# Changes to a nanobody against DWA2

The target was WD repeat-containing protein DWA2 from Arabidopsis thaliana.

Target sequence: MQGGSSGIGYGLKYQARCISDVKADRDHTSFLTGTLSLKEENEVHLLRLSSGGSELLCEGLFSHPNEIWDLASSPFDQRIFSTVFSTGDSYGAAIWQIPEPYGQSNSSTLECVASLDAHVGKINCVLWCPSGNSDKLISMDEQNLVFWSLDSSKKSAEVLSKESAGMRHSLSGGAWNPHDVNSVAATSESSIQFWDLRTMKKNNSIERAHVRNVDYNLKREHILVSADDESGIHLWDLRKTKFPVQELPGHTHWTWAVRCNPEYEELILSVGTDSAVNLWFASASSEHKTSESPVEASRQRVNPLLNSYTDYEDSVYGLAWSSREPWIFASLSYDGRVVIESVKPFLPRR

Starting nanobody, numbered sequentially rather than by an antibody scheme: QLQLVESGGGLVQAGGSLRLSCTASGRTYDMGWFRQGPGKEREFVASISGSGGSTYYADSVKGRFTISRDNAKNTLYLQMNSLKSEDTAVYYCAAEGWNYGLDSWGKGTRVTVSS

Co-folded model of the target and the binder:
Amino acid sequence: MQGGSSGIGYGLKYQARCISDVKADRDHTSFLTGTLSLKEENEVHLLRLSSGGSELLCEGLFSHPNEIWDLASSPFDQRIFSTVFSTGDSYGAAIWQIPEPYGQSNSSTLECVASLDAHVGKINCVLWCPSGNSDKLISMDEQNLVFWSLDSSKKSAEVLSKESAGMRHSLSGGAWNPHDVNSVAATSESSIQFWDLRTMKKNNSIERAHVRNVDYNLKREHILVSADDESGIHLWDLRKTKFPVQELPGHTHWTWAVRCNPEYEELILSVGTDSAVNLWFASASSEHKTSESPVEASRQRVNPLLNSYTDYEDSVYGLAWSSREPWIFASLSYDGRVVIESVKPFLPRR
Amino acid sequence: QLQLVESGGGLVQAGGSLRLSCTASGRTYDMGWFRQGPGKEREFVASISGSGGSTYYADSVKGRFTISRDNAKNTLYLQMNSLKSEDTAVYYCAAEGWNYGLDSWGKGTRVTVSS
Repeated sequence: MQGGSSGIGYGLKYQARCISDVKADRDHTSFLTGTLSLKEENEVHLLRLSSGGSELLCEGLFSHPNEIWDLASSPFDQRIFSTVFSTGDSYGAAIWQIPEPYGQSNSSTLECVASLDAHVGKINCVLWCPSGNSDKLISMDEQNLVFWSLDSSKKSAEVLSKESAGMRHSLSGGAWNPHDVNSVAATSESSIQFWDLRTMKKNNSIERAHVRNVDYNLKREHILVSADDESGIHLWDLRKTKFPVQELPGHTHWTWAVRCNPEYEELILSVGTDSAVNLWFASASSEHKTSESPVEASRQRVNPLLNSYTDYEDSVYGLAWSSREPWIFASLSYDGRVVIESVKPFLPRR
Repeated sequence: QLQLVESGGGLVQAGGSLRLSCTASGRTYDMGWFRQGPGKEREFVASISGSGGSTYYADSVKGRFTISRDNAKNTLYLQMNSLKSEDTAVYYCAAEGWNYGLDSWGKGTRVTVSS
């Protein structure tokens, strides 16, 4: 039948740069996305994949006063998310709560739970602690890393620590290590820095220019993936960081984001300013000799690129796997087009 | 720090044309043109994606202005045709540097449209 057909689309009315999996939604495959309109009031959309998987439904539409440059759903509370936004000549970051009832809230106003007011420069991202402590956050500006404790009942965020990355490092983003909640990777113009949150000290770095994005492998506890503007996608074993353990070509223009699959450890998605989404199989060994299809075996020996999704009209900036249905991903191009795809055809046989 | 230098502004009669340029000192991603008229707030004019694949225009300039880029030269262009007196403004180039956000701005180039 036509199950698993290419691309389920949803159109935002304005430009957009960010999309996040609502990991805490146990009932539905859901995403949050926000607009980056330079001339209009902005919006946050709560999107749900229909139970038949045939359409993407808007379950919430909320006003946001400013351009949204980054958005992240809380991994522990489906109603809580962060935005990083523009306030004219500067940036702000805030934590928001979707009002009850969750989902269908046509006239609702987002409640600001906290403002992250410890920054003096451009704020690049907010990272949620991926396990253990649902109230812990990291935010980064170009110079500083700030560690927060969120108290939703008091509608406040308290700075636990703040530390400078140094004058020669312009921080741009990062990822929280899901295997060690005390460890955060921060990207900068010249390096990937590894921070120990107990000391707020950098304890290692990888020298590499223009790293745009990093992500930790959820199944391989020492594997980090990086995307940079110049040399594509690299896999790092954090126990021996002098050289990458694998290189992938990335994109024909800037590789903007890279995401490890939350369940299938060899699957990596990337998006780029070449208007493509690329699905990679990141395994250099032939150790997996079970009853895989001939297509799977052939792919491992010849070409790590499993598929390229090219039906986009603009740069693709947003990328999220579904944690609930790990064969599903959402992509977002700058023109506001959200596309849902299934990678089921490329999964190895169990 | 990414530096942006606009050029090509000047005095032009209504109905005329101008081409603005903006040269960046380094790598840029998404870029755009903004303008600020006398006694008005800064407003969006046009933007272009990092690859140059998509363009966006304010309604007031659609069909008259064309944004383009040459990534080999790190240069952004704005071709302005059928100019009107209400197009009189200081035109600013903005870019997303290697960092997130449209946060790098030029000092502007003045366009005056006389009738």

All structures and effects on binding were computed, not measured.

## Y29V/G101I

The first candidate replaced binder Y29 and G101, which had no assignable contacts because the starting nanobody could not be placed reliably on DWA2. Predicted binding stayed equally poor. The aliphatic replacements left the placement uncertain, and the starting sequence remained the working design.

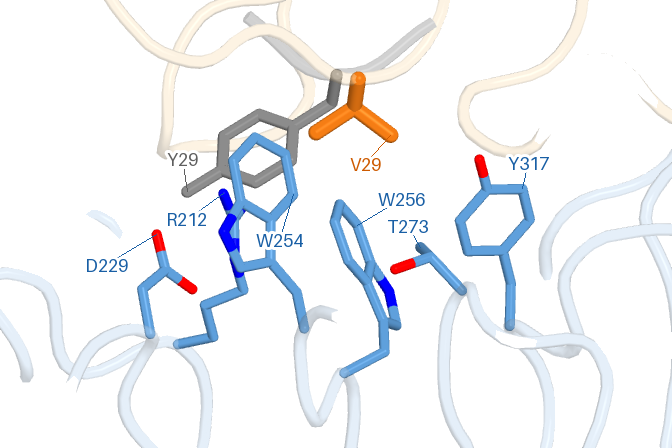
Y29V near target W254 and W256, with the old side chain gray, the new one orange and target residues blue. Only one of the repeated predictions is pictured each time, with dashes for its possible hydrogen bonds; the text follows the consensus of the predictions, so the two can differ.

## G50P/N99S

Binder G50 and N99 likewise had no defined partners. With proline and serine in their places, the modelled interaction got stronger, and this became the working design. P50 rested against target W254, T273 and Y317, while S99 hydrogen-bonded to target E142. Proline may have stiffened its loop and suited the aromatic surface, but neither change was tested alone.

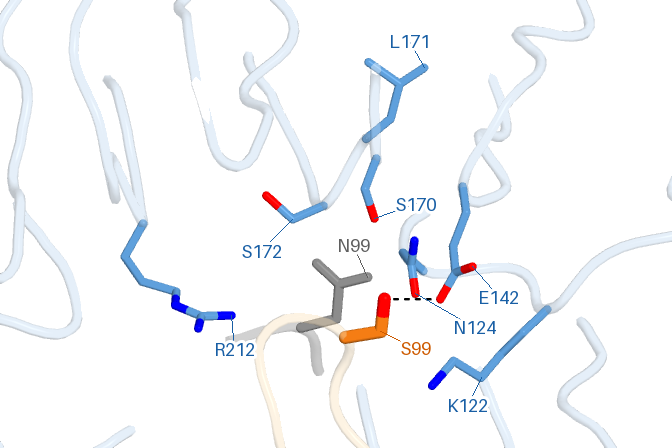
N99S with target K122, N124 and E142.

## D30E/E96Y

Binder D30 and E96 both formed salt bridges with target R17, and D30 also hydrogen-bonded to target Y317 and Y334. D30E/E96Y was predicted to impair binding and was dropped. The nanobody no longer had a reliable placement, possibly because a bulky, neutral tyrosine could not replace the charge pairing of E96.

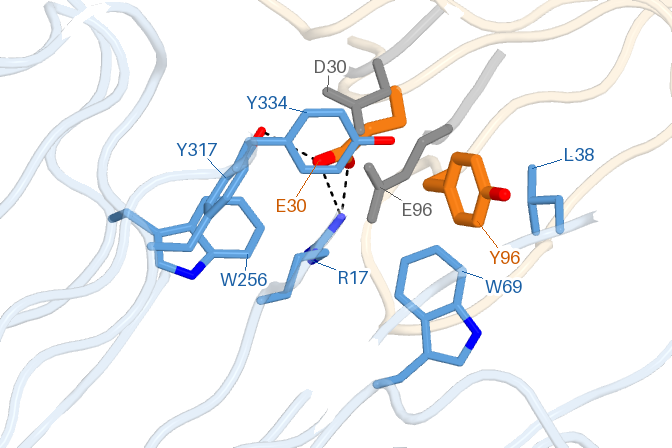
D30E/E96Y with target R17, Y317 and Y334.

## D30E/S49N/S54N

Here D30E accompanied changes at binder S49 and S54. Both serines had hydrogen-bonded to target D314, and S54 also to the target E313 backbone. The candidate came out far ahead in the prediction and became the working design.

N49 hydrogen-bonded to target S315 and the T273 backbone, while N54 kept the E313 bond and added one to target S275. E30 retained the bond to target Y317 but lost the R17 salt bridge and lay near the like-charged D314. The longer reach of the amides may have helped, although the gain could not be assigned to any single change.

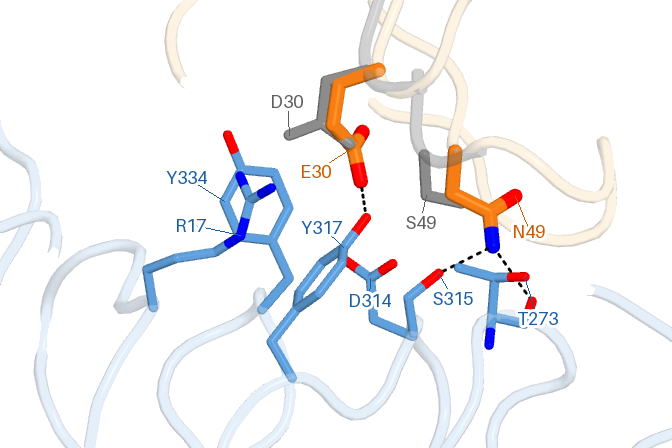
D30E/S49N with target R17, T273, D314, S315 and Y317.

## N54S/S99N/S104Y

In the working design, binder N54 hydrogen-bonded to target S275 and E313, S99 bonded to target N124, and S104 had no consistent partner. Predicted binding was essentially unchanged by N54S/S99N/S104Y, which was not kept. S54 lost the S275 bond, whereas N99 bonded to target N124, E142 and S170. The effects may have cancelled, or each may have been small.

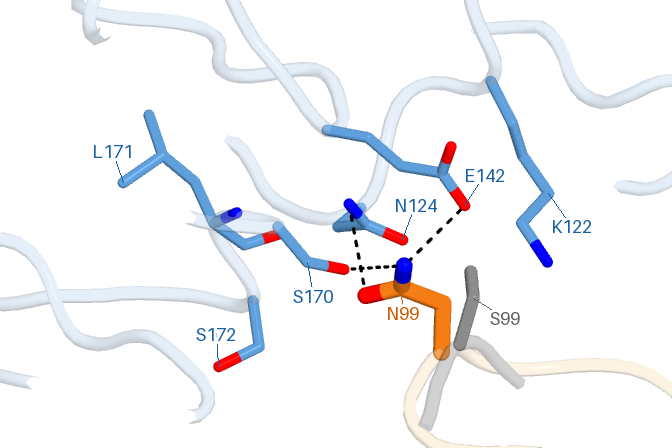
S99N with target N124, E142 and S170.

## N49S/N54S/A95R

This candidate removed the binder asparagines that reached target T273, S315 and S275, and replaced A95, which made no lasting target contact. It was expected to be a much weaker binder and was discarded. S49 only grazed target D314 and S315, and S54 bonded to D314 instead of S275. R95 found no target partner, so any harm from it may have come from crowding within the nanobody.

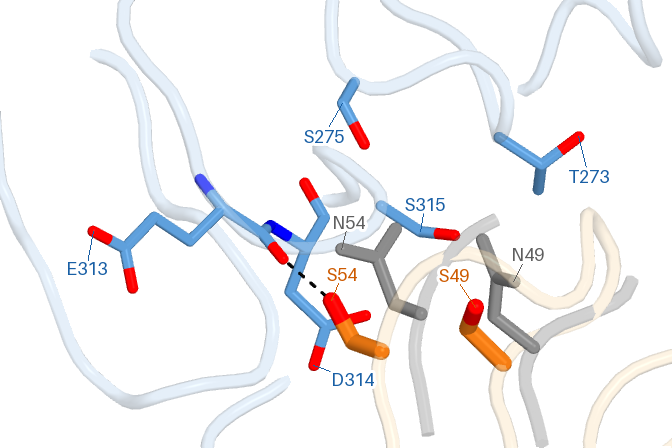
N49S/N54S with target T273, S275, D314 and S315.

## N49S/G52S/N54S

The same two reversions were combined with a change at binder G52, which had no regular contact with DWA2. The candidate finished about level in the prediction, leaving the working design in place.

S49 and S52 both hydrogen-bonded to target D314, and binder E30 no longer sat close to that acid. These adjustments may have offset the lost amide bonds. The asparagines were evidently replaceable in this setting.

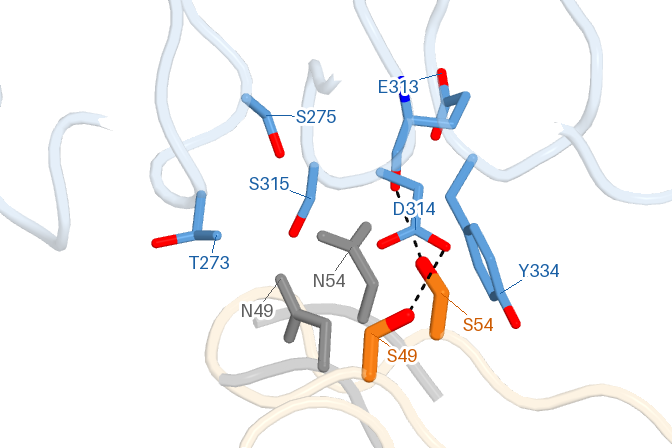
N49S/N54S with target S275, E313, D314 and S315.

## S104Y

Binder S104, without a steady partner on the target, was changed to tyrosine on its own. The modelled interaction was about as strong as before, and the candidate was not adopted. Y104 did not engage DWA2 either, which probably explained the indifference.

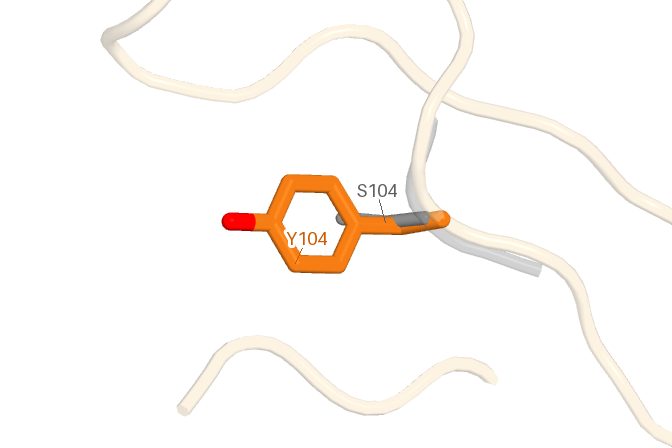
S104Y, with no target residue near enough to draw.

## S47R/S104Y

Neither binder S47 nor S104 touched the target consistently. With S47R/S104Y, predicted binding was improved, and both changes entered the working design.

R47 formed a salt bridge with target D314 and lay against Q15 and Y334, while Y104 still had no partner. Binder Y56 gave up its hydrogen bond to D314 and gained contact with target D335. Because S104Y alone had made little difference, arginine was the likely cause: its long, positive side chain reached an acid that serine at this position had not.

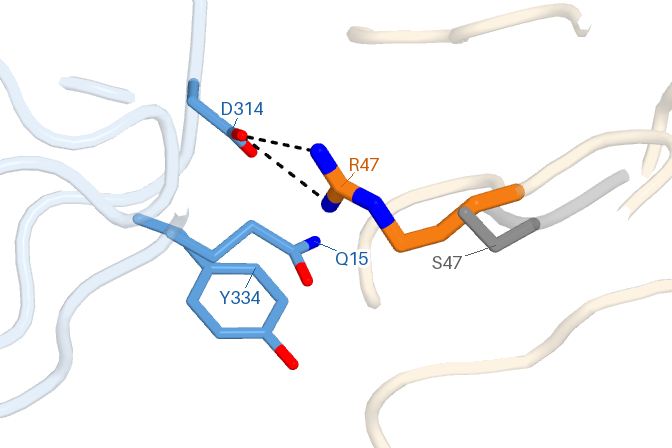
S47R with target Q15, D314 and Y334.

## R47S/N54S/L102F

Before these changes, binder R47 paired with target D314, N54 bonded to target S275 and E313, and L102 had no stable target contact. The modelled interaction got much weaker, so the candidate was set aside. The salt bridge and S275 bond disappeared, and F102 merely brushed target Y334. Those losses probably contributed, but a separate cost of phenylalanine could not be excluded.

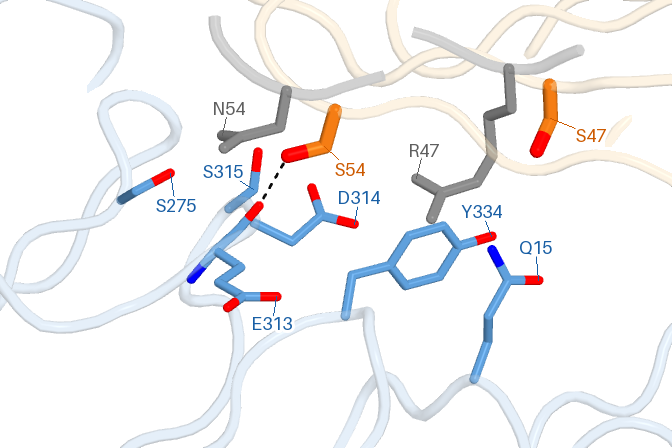
R47S/N54S with target Q15, S275, D314 and Y334.

## R47S/G52S/N54S

Binder R47 and N54, partners of target D314 and S275, were changed to serine along with the non-contacting G52. This candidate came out behind in the prediction and was not retained. S52 hydrogen-bonded to D314, but S47 did not engage the target and S54 kept only the bond to the target E313 backbone. A neutral hydroxyl apparently could not make up for the lost charge pairing and packing.

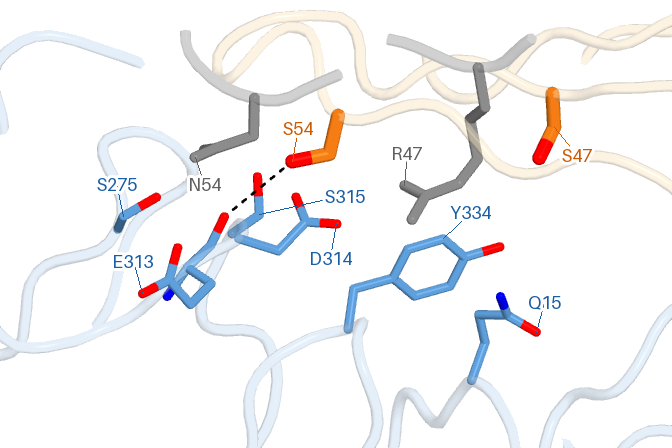
R47S/N54S with target S275, E313 and D314.

## N49T/N54Y

Binder N49 had hydrogen-bonded to target T273 and S315, and N54 to target S275 and E313. N49T/N54Y left predicted binding roughly unchanged, and the asparagines stayed. T49 sat against target D314, while Y54 lay on S275 and E313 and bonded to the target Y312 backbone. The new contacts seemed able to stand in for the old hydrogen bonds.

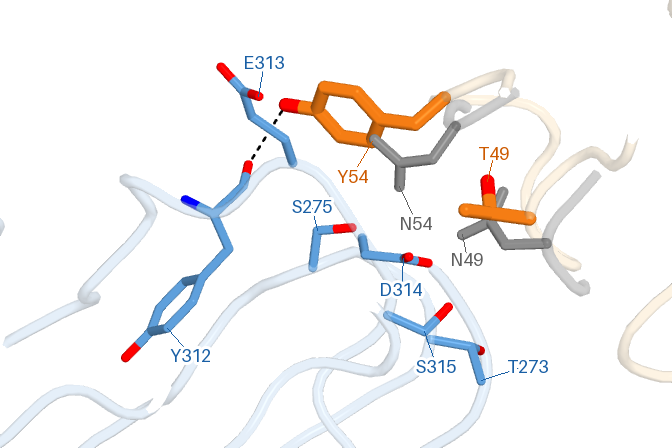
N49T/N54Y with target S275, Y312, E313 and D314.

## R47S/N54S/A95T

Serines replaced binder R47 and N54, which contacted the target around D314 and S275, and threonine replaced A95, which had no target partner. Predicted binding was greatly reduced, and the working design stood.

The D314 salt bridge and S275 bond were lost, and T95 made no persistent target contact. The contacts did not explain why the drop exceeded that of R47S/G52S/N54S. A branched side chain may have fitted poorly at position 95.

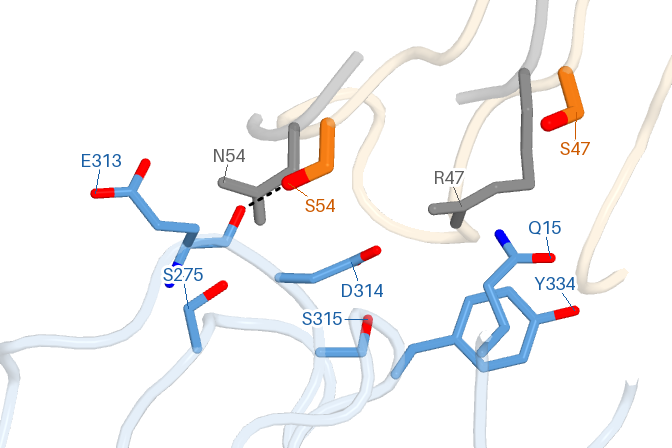
R47S/N54S with target Q15, S275, E313 and D314.

## R47S/N49S/N54S

These changes restored the original serines at binder positions that contacted target D314, T273, S315 and S275. The result was expected to be a weaker binder and was not carried forward. S47 lost hold of the target, S49 only skimmed D314 and S315, and S54 no longer bonded to S275. Since serines at 49 and 54 had been tolerated alongside G52S, losing arginine was a plausible cause, though not an isolated one.

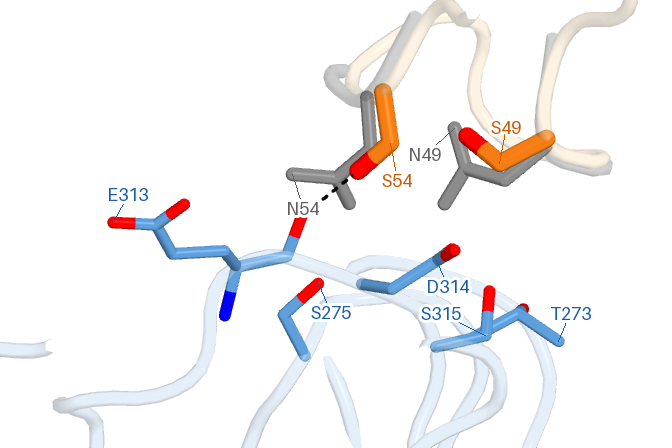
N49S/N54S with target T273, S275, E313 and S315.

## The resulting design and what the predictions favored

The best design overall came from the S47R/S104Y candidate. It carried D30E/S47R/S49N/G50P/S54N/N99S/S104Y, had a confidently modelled interface and was predicted to bind far better than the starting nanobody.

Final sequence: QLQLVESGGGLVQAGGSLRLSCTASGRTYEMGWFRQGPGKEREFVARINPSGGNTYYADSVKGRFTISRDNAKNTLYLQMNSLKSEDTAVYYCAAEGWSYGLDYWGKGTRVTVSS

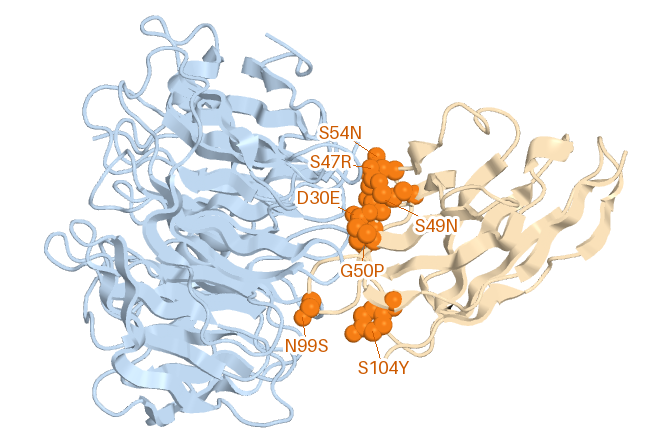
The whole final complex, with the target pale blue, the binder pale orange and side chains that differ from the start as orange spheres.

The predictions favored complementary charges: binder R47 against target D314, R27 against target D229 and E230, E96 against target R17, and D103 against target K122. Of these, only R47 had its contribution separated from other changes.

Ring-shaped side chains supplied much of the packing. Binder Y29 and P50 met the aromatic patch around target W254, W98 lay among target S170, E189 and R212, and Y100 covered target W69 and V84. Binder Y56 rested on target D314 and D335.

Neutral side chains capable of hydrogen bonding suited binder positions 49, 54 and 99, with some freedom in size. An acid at position 30 bonded to target Y317, and position 104 mattered little. The predictions argued against giving up R47 and, less certainly because the changes came in groups, against replacing E96 with tyrosine, enlarging A95 or putting phenylalanine at 102.